The surface that this nanobody covered on its target, an ABM domain-containing protein from Myxococcota, ran from a group of helices, along the loop that followed them, to the neighbouring strands. CDR1 and CDR2 faced a helix and that loop, while CDR3 reached between the helices and the strands.

Target sequence: MFGLFGTFVAVEGQREALTSKLLKVAELMEAVPACLLYVVSTSASQPDVVSVTEVWKDETAHGASLSMPGVRDLIRSTMPLVSSVPESTRFTPVGGKGLASLAGASNDAK

Starting nanobody: QVQLVESGGGLVQAGGSLRLSCAASGFDTDLAWIYWYRQAPGKEREWVAAINLANNHTRYADSVKGRFTISRDNAKNTVYLQMNSLKPEDTAVYYCNVIEMIGFFPSDNYWGQGTQVTVSA

Folding the sequences together gives this model.
């Protein structure tokens, strides 16, 4: 398993537009079995911040998703909406509530 | 394959001006950021200014706001740092940093060799 926590800081007044772009990415991931989790979050205390939490079967599957039709367009349309370089932290999910369901669903197919 | 060359450093009196250049190539400018950093002797490298090449949005450290300006040459792969009202505390080696976006997050980070700026009292 491969995990990614990402943070985007929107240009002032653009957080809703940024969130909408990232939710469209999440919608595309519904058709990607190797994407086990894709959650877009906002923060009340940081009004320009949008975060994503991702869990993938492996890092190769995450990398392959960046070349999907529609995803490339969303990457390009997202970059003008941010005021700083998006940041990420890579992690390896090792256990916890909900994780077995994600792993089992991916392996068991449908 | 990313190429980075800083230039324009030198010696200047306090209150003077300099313009630094960052000639940067080998990446998609619509998916890249250019940062300026500086490092004074015996100190940690610190952020000075940034530009998002996708929208030309600029950001500045509080210590340089109103004095420094990032600009971009439309005809060249060159970003400038215009430094006005220079102070002795601006003395440092100035570095250009290019961050290339492959996905939603940076993949690679490239640094130049730096250019010395010395501001005399």
């Amino acid at each position: 398993m491969f995990g990614l926590f990402g943070t985007f800081v929107a240009v002032e007044g653009q957080r809703e537009a940024l969130t909408s772009k990232l939710l469209k990415v999440a919608e595309l991931m519904e058709a990607v079995p190797a994407c086990l989790l894709y959650v877009v979050s906002t923060s009340a205390s940081q009004p320009d911040v949008v975060s994503v939490t991702e869990v993938w079967k492996d890092e190769t599957a995450h990398g392959a998703s960046l070349s999907m039709p529609g995803v490339r367009d969303l990457i390009r349309s997202t970059m003008p909406l941010v005021s700083s370089v998006p940041e990420s932290t890579r992690f390896t999910p090792v256990g916890g509530k909900g994780l077995a369901s994600l792993a089992g669903a991916s392996n068991d197919a449908k | 394959q990313v190429q980075l060359v800083e230039s324009g450093g030198g010696l200047v009196q306090a209150g003077g001006s300099l313009r630094l250049s960052c000639a940067a190539s080998g990446f998609d400018t619509d998916l890249a950021w250019i940062y300026w950093y500086r490092q004074a002797p015996g100190k940690e490298r610190e952020w000075v200014a940034a530009i998002n090449l996708a929208n030309n949005h600029t950001r500045y450290a509080d210590s340089v706001k109103g004095r420094f300006t990032i600009s971009r040459d439309n005809a060249k792969n060159t970003v400038y740092l215009q430094m006005n009202s220079l102070k002795p505390e601006d003395t440092a080696v100035y570095y250009c940093n290019v961050i290339e976006m492959i996905g939603f997050f940076p993949s690679d980070n490239y640094w130049g060799q730096g250019t010395q700026v010395t501001v005399s009292a």

All structures and binding outcomes here were computed, and none was measured. Residues were numbered sequentially along each chain, without an antibody numbering scheme. Each mutant was built on the best design so far, the current lead, and its substitutions were kept only if it took over that role.

The first substitution was H57->Y in CDR2, where the histidine rested against V11 and S83 in the target's loops. Predicted binding improved, and this mutant became the current lead. Tyrosine met the same residues, so its larger ring probably covered that patch more fully.

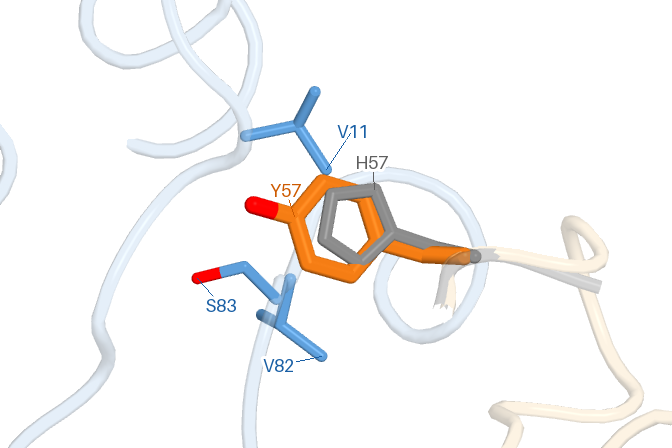
H57->Y beside target V11, V82 and S83, with the old side chain gray, the new one orange and the target's residues blue. In every panel, a dashed line is a polar contact in that particular model; the text goes by what most predictions agree on, which may be fewer bonds.

The next mutant combined D28->L and F105->S. In CDR1, D28 formed a salt bridge with target R76, and in CDR3, F105 lay across target L4, G6, F8, P86, E87 and S88. According to the prediction, this variant bound far worse than the current lead. It could not be placed reliably on the target. Losing either the charge or the large ring could have been responsible.

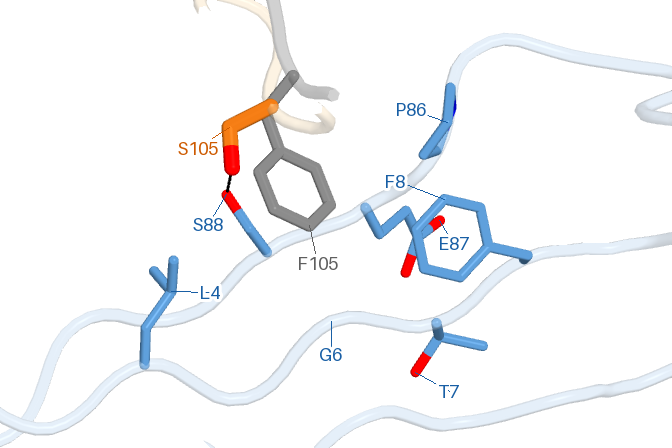
F105->S with target L4, G6, T7, F8, P86, E87 and S88.

I99->Y enlarged a CDR3 residue that only grazed target V85. In this mutant, predicted binding was diminished. The tyrosine did settle against V85, but binder M101 left target M79, and binder N55 lost its hydrogen bond to the backbone of target V82. The added bulk may have shifted the neighbouring loops.

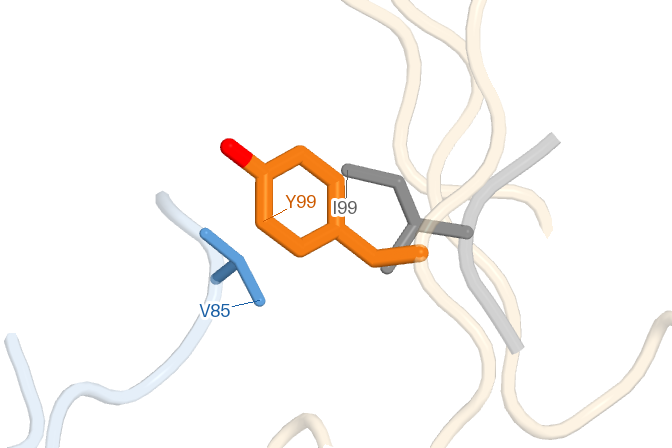
I99->Y next to target V85.

F104->D put a charge at the tip of CDR3, where the phenylalanine sat in a largely nonpolar pocket of target F8, L22, V25, L74, I75 and T78. Engineered into the current lead, it greatly loosened modelled binding. The aspartate hydrogen-bonded to target H62 but came close to the like charge of E54, and binder F105 slipped off target G6 and F8. One polar bond was probably poor compensation for repulsion and an emptied pocket.

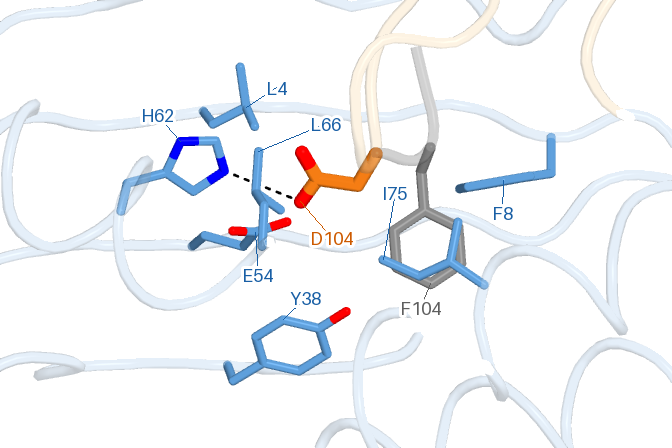
F104->D among target L4, F8, Y38, E54, H62, L66 and I75.

A54->Y replaced a small CDR2 side chain that touched target M79 and P80. The current lead remained the better predicted binder. Tyrosine kept those contacts and reached target R76, but binder N55 lost its bond to V82, and binder M101 lost M79 and P86. A large residue here seemed to disturb the close fit around it.

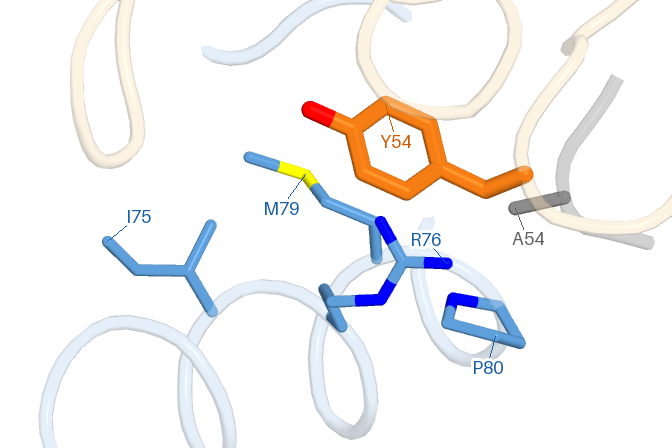
A54->Y with target I75, R76, M79 and P80.

N55->D altered the adjacent asparagine, which leaned on target P80 and hydrogen-bonded to the backbone at P80 and V82. The takeaway was a steep fall in predicted binding. Aspartate still touched P80 but made neither bond, and binder D28 and L31 came away from target R76. Asparagine can donate hydrogen bonds to backbone carbonyls and a charged aspartate cannot, which likely explained the loss.

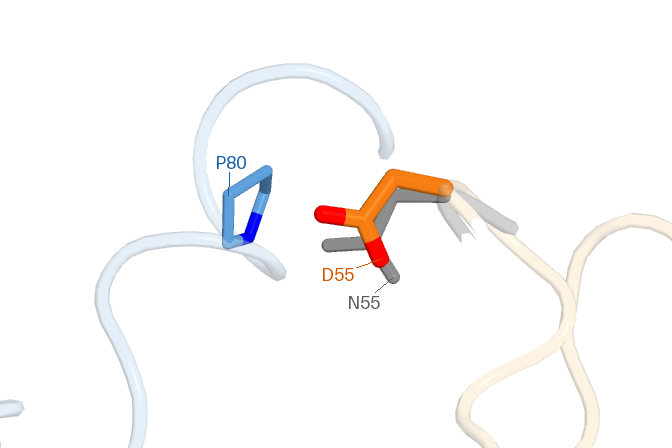
N55->D at target P80, with the old binder laid onto the new pose.

F104->L tested an aliphatic side chain in the pocket that the phenylalanine filled. Computed binding deteriorated sharply. Leucine retained target F8, L22, I75 and T78 but no longer reached V25 or L74. Hydrophobicity alone was apparently insufficient, and the pocket also called for the ring's size and shape.

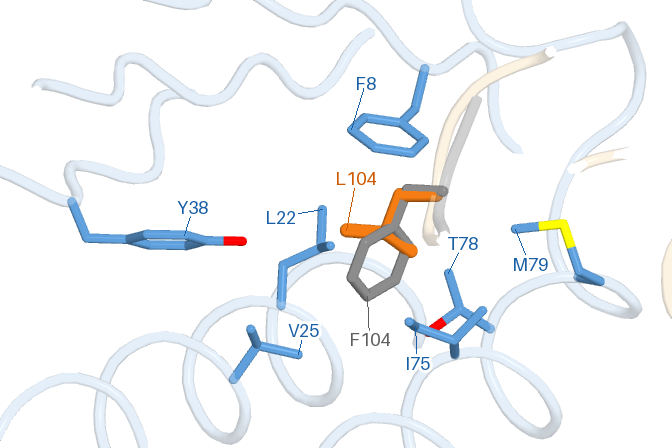
F104->L among target F8, L22, V25, Y38, I75, T78 and M79.

D28->E and Y57->R came together, changing the salt-bridge partner of target R76 and the ring over target V11 and S83. The prediction had this variant binding worse than the current lead. Glutamate bridged to both R72 and R76, but arginine held only V11, and binder N52 and N55 lost their bonds to the V82 backbone. The weakened CDR2 contacts may have outweighed the added salt bridge, though neither substitution was isolated.

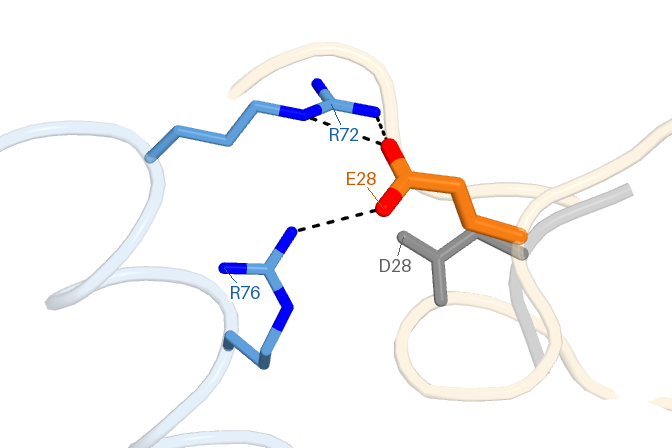
D28->E facing target R72 and R76.

Y57->N, made alone, shortened the residue covering target V11 and S83. Predicted binding was greatly diminished. Asparagine lost S83 and only brushed V11, while binder N55 let go of V82. Together with the histidine and arginine results, this suggested that the patch suited a broad, flat side chain.

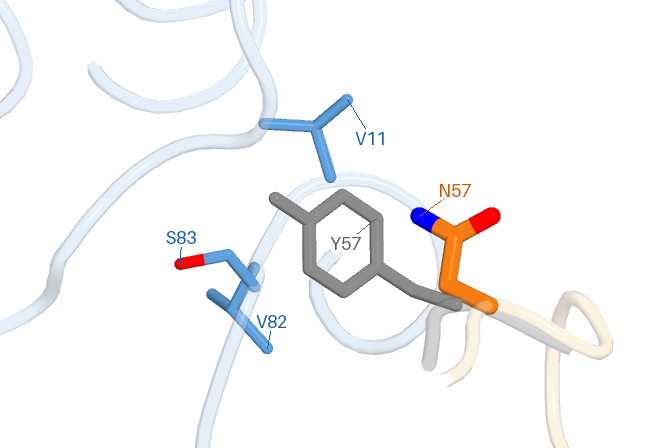
Y57->N beside target V11, V82 and S83.

W33->L and F105->H exchanged the CDR1 tryptophan lying along target S83, S84 and V85, and the CDR3 phenylalanine on the target's strands. Introduced into the current lead, they loosened modelled binding severely. Leucine touched M79 and V85 but neither serine. Histidine kept L4 and S88 and hydrogen-bonded to E54, giving up G6, F8, P86 and E87. Both sites lost nonpolar surface, and either could have caused the decline.

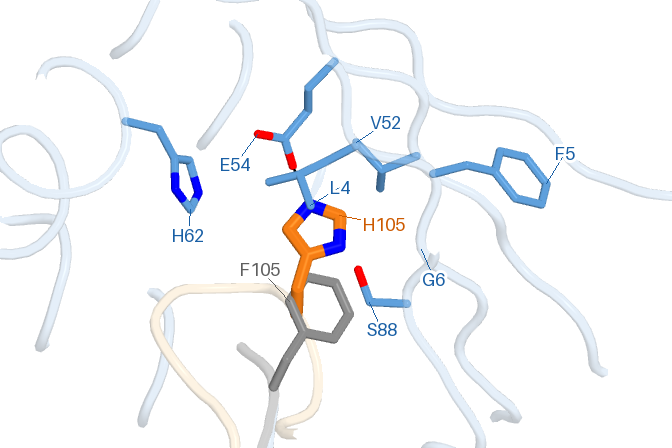
F105->H with target L4, F5, G6, V52, E54, H62 and S88.

Another mutant paired W33->D, again replacing the ring along target S83 to V85, with G103->V at a CDR3 glycine in light contact with target L66 and I75. The current lead was still predicted to bind better. Aspartate touched S84 and V85 and hydrogen-bonded to the V85 backbone, while the new valine found no lasting partner. Binder F104 lost target L22 and V25, perhaps because the valine reshaped the loop, although the effects could not be separated.

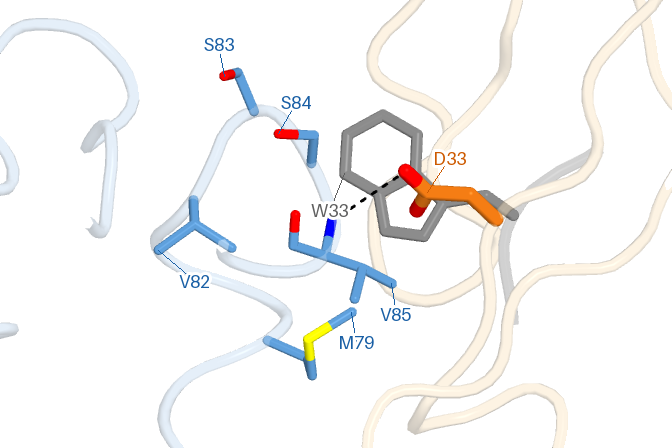
W33->D along target M79, V82, S83, S84 and V85.

A54->I placed a branched side chain where alanine met target M79 and P80. The result was a large drop in predicted binding. Isoleucine touched the same residues, but binder N52 and N55 both lost their bonds to the V82 backbone, and binder L31 left R76. As with tyrosine, bulk here probably kept CDR2 from seating closely.

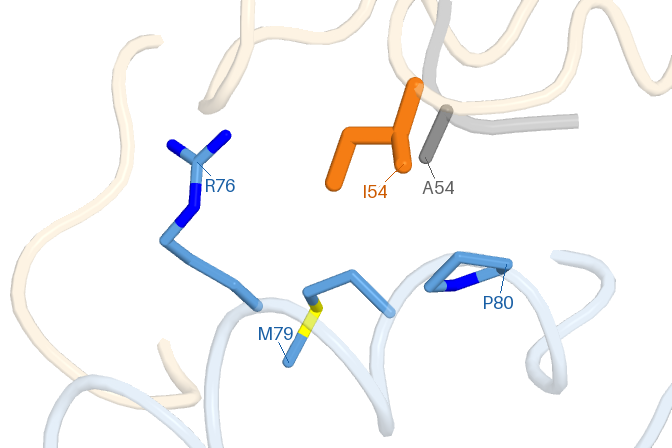
A54->I with target R76, M79 and P80.

D30->E lengthened a CDR1 aspartate that formed a salt bridge with target R76, and G103->V again replaced the glycine near target L66 and I75. Computed binding deteriorated drastically. No dependable pose emerged, so contacts could not explain the result. The same valine had allowed a pose alongside W33->D, which cautioned against blaming it alone.

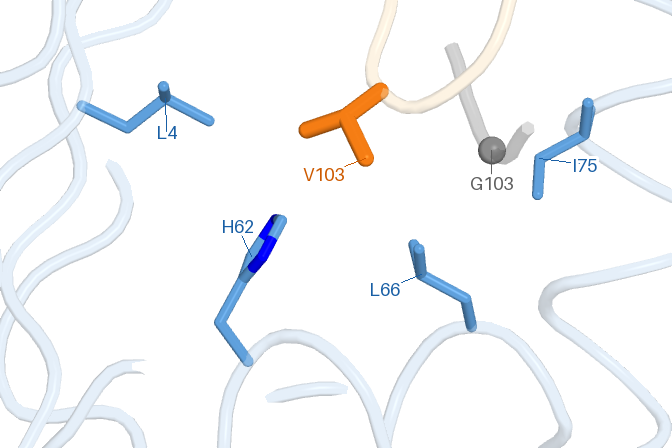
G103->V near target L4, H62, L66 and I75, with the variant laid onto the earlier design's pose.

Y57->H restored the original residue over target V11 and S83, while G103->P stiffened the backbone beside target L66 and I75. By the prediction, this variant bound far worse than the current lead. Its position on the target was left uncertain. Since the starting design had docked with histidine, suspicion fell mainly on proline, which cannot adopt many of the conformations open to glycine.

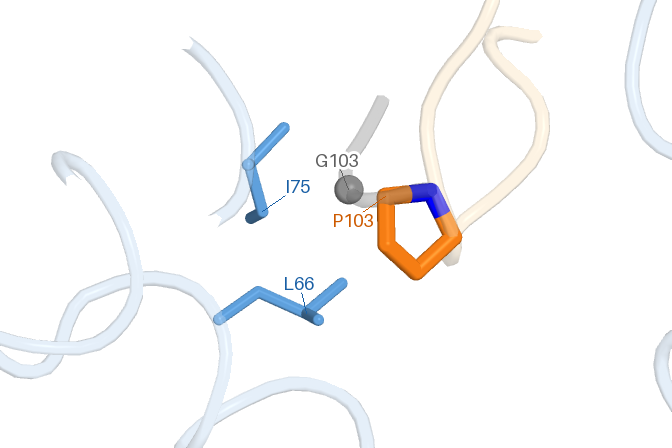
G103->P near target L66 and I75, with the variant laid onto the earlier design's pose.

L31->A trimmed a CDR1 residue resting on target R76, and N55->F replaced the asparagine bonded to the target backbone at P80 and V82. In this mutant, predicted binding was much diminished. Alanine made no persistent contact, and phenylalanine lay against R76, M79 and P80 without hydrogen bonds. The salt bridge from binder D28 also disappeared. Losing the amide plausibly hurt, as it had with N55->D, but the alanine may have contributed.

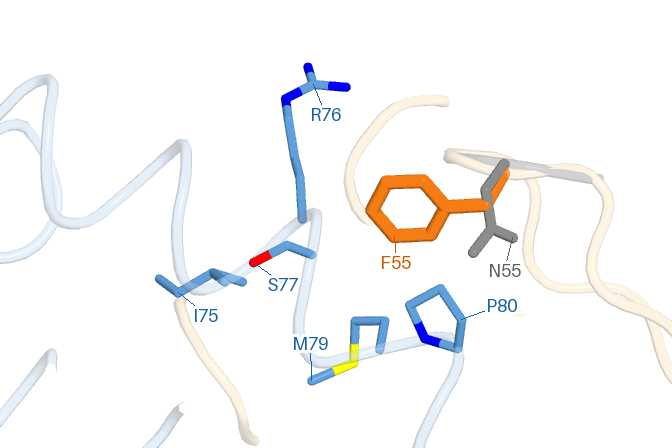
N55->F with target I75, R76, S77, M79 and P80, with the old binder laid onto the new pose.

L31->F and I99->V changed the leucine on target R76 and the isoleucine at the edge of target V85. Together they tightened modelled binding, and both were carried into the new lead. Phenylalanine spread over R72, I75 and R76, whereas valine made no consistent contact. A ring lying along the helix and its arginines was a plausible source of the gain, but neither substitution was tested alone.

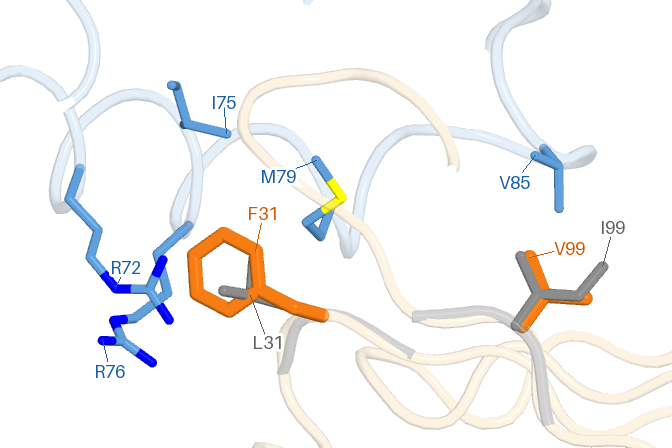
L31->F and I99->V with target R72, I75, R76, M79 and V85.

F31->Y added a hydroxyl to the ring on target R72, I75 and R76, while F104->A cut back the ring in the nonpolar pocket. The current lead was by far the better predicted binder. Tyrosine touched R76 and M79, alanine retained only F8, and salt bridges from binder D28 to R72 and D30 to R76 were lost. The vacated pocket fitted the earlier results at position 104, though the tyrosine's share remained unknown.

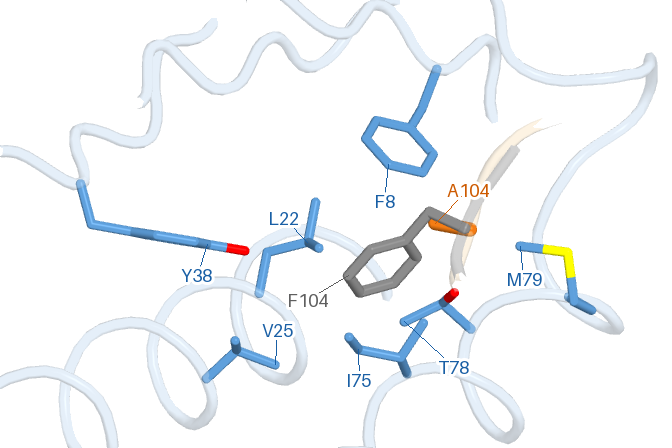
F104->A among target F8, L22, V25, Y38, I75, T78 and M79.

P106->E replaced a CDR3 proline that sat against target V85. Here predicted binding improved, and the substitution joined the current lead. Glutamate touched target L66 instead, binder W33 and M101 gained M79, and binder F104 traded T78 for V71. The new charge formed no salt bridge, so the benefit may have come from letting the loop settle differently.

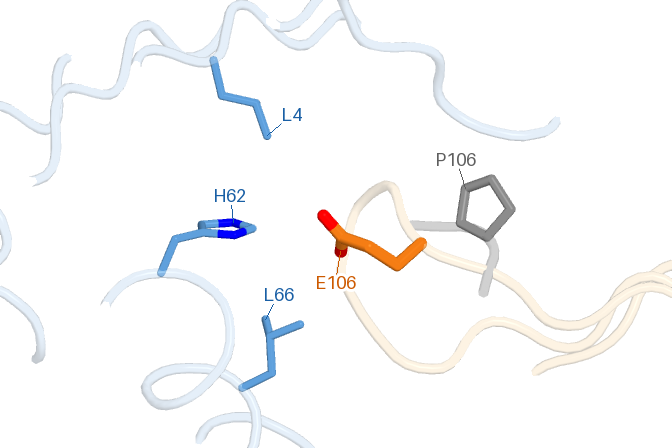
P106->E near target L4, H62 and L66, with the old binder laid onto the new pose.

D28->T removed a negative charge paired with target R76. Predicted binding deteriorated. Threonine had no stable contact with the target, and binder F104 lost V71. This single substitution suggested that the salt bridge mattered even with binder D30 close by.

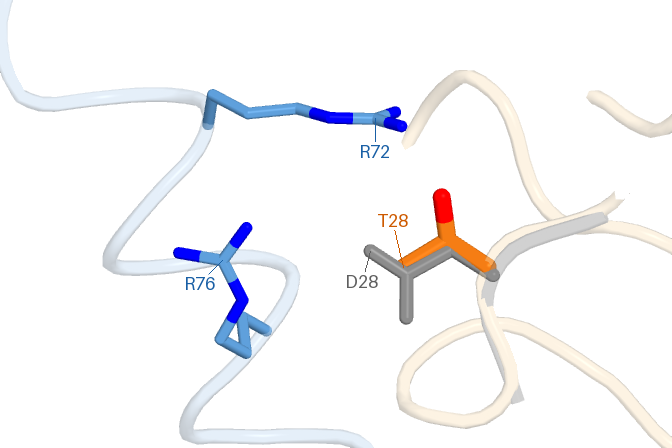
D28->T facing target R72 and R76.

The best design overall carried L31->F, H57->Y, I99->V and P106->E. It was predicted to bind far better than the starting nanobody, with a confidently modelled interface.

Final nanobody: QVQLVESGGGLVQAGGSLRLSCAASGFDTDFAWIYWYRQAPGKEREWVAAINLANNYTRYADSVKGRFTISRDNAKNTVYLQMNSLKPEDTAVYYCNVVEMIGFFESDNYWGQGTQVTVSA

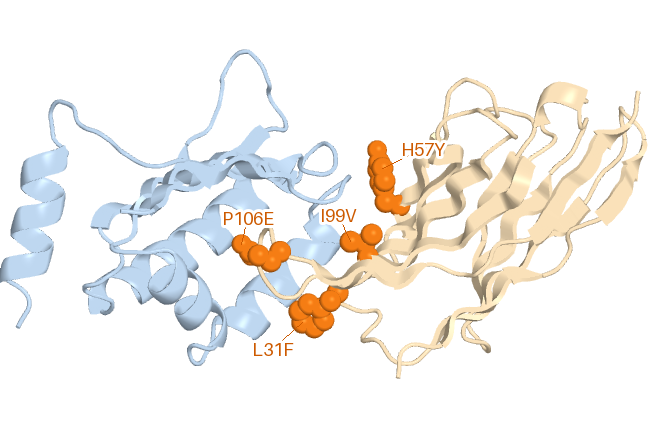
The whole final complex, with the target pale blue, the binder pale orange and the side chains that differ from the start as orange spheres.

The predictions favored a large aromatic residue at binder position 104, in the pocket lined by target F8, L22, V25, L74 and I75, where even leucine fell well short. They favored tyrosine at 57 over target V11 and S83, and an acid at 28 facing target R76, which binder D30 also engaged. Along the target backbone from M79 to V82, the best designs used binder N52 and N55 for hydrogen bonds, with a small alanine at 54. Position 106 did better with glutamate than with proline.

On weaker evidence, from paired substitutions, the predictions also favored F31 on the target helix, W33 along its loop, F105 on its strands and glycine at 103. They argued against bulk at 54 or 99, a negative charge at 55 or 104, and new contacts gained at the expense of the hydrophobic pocket.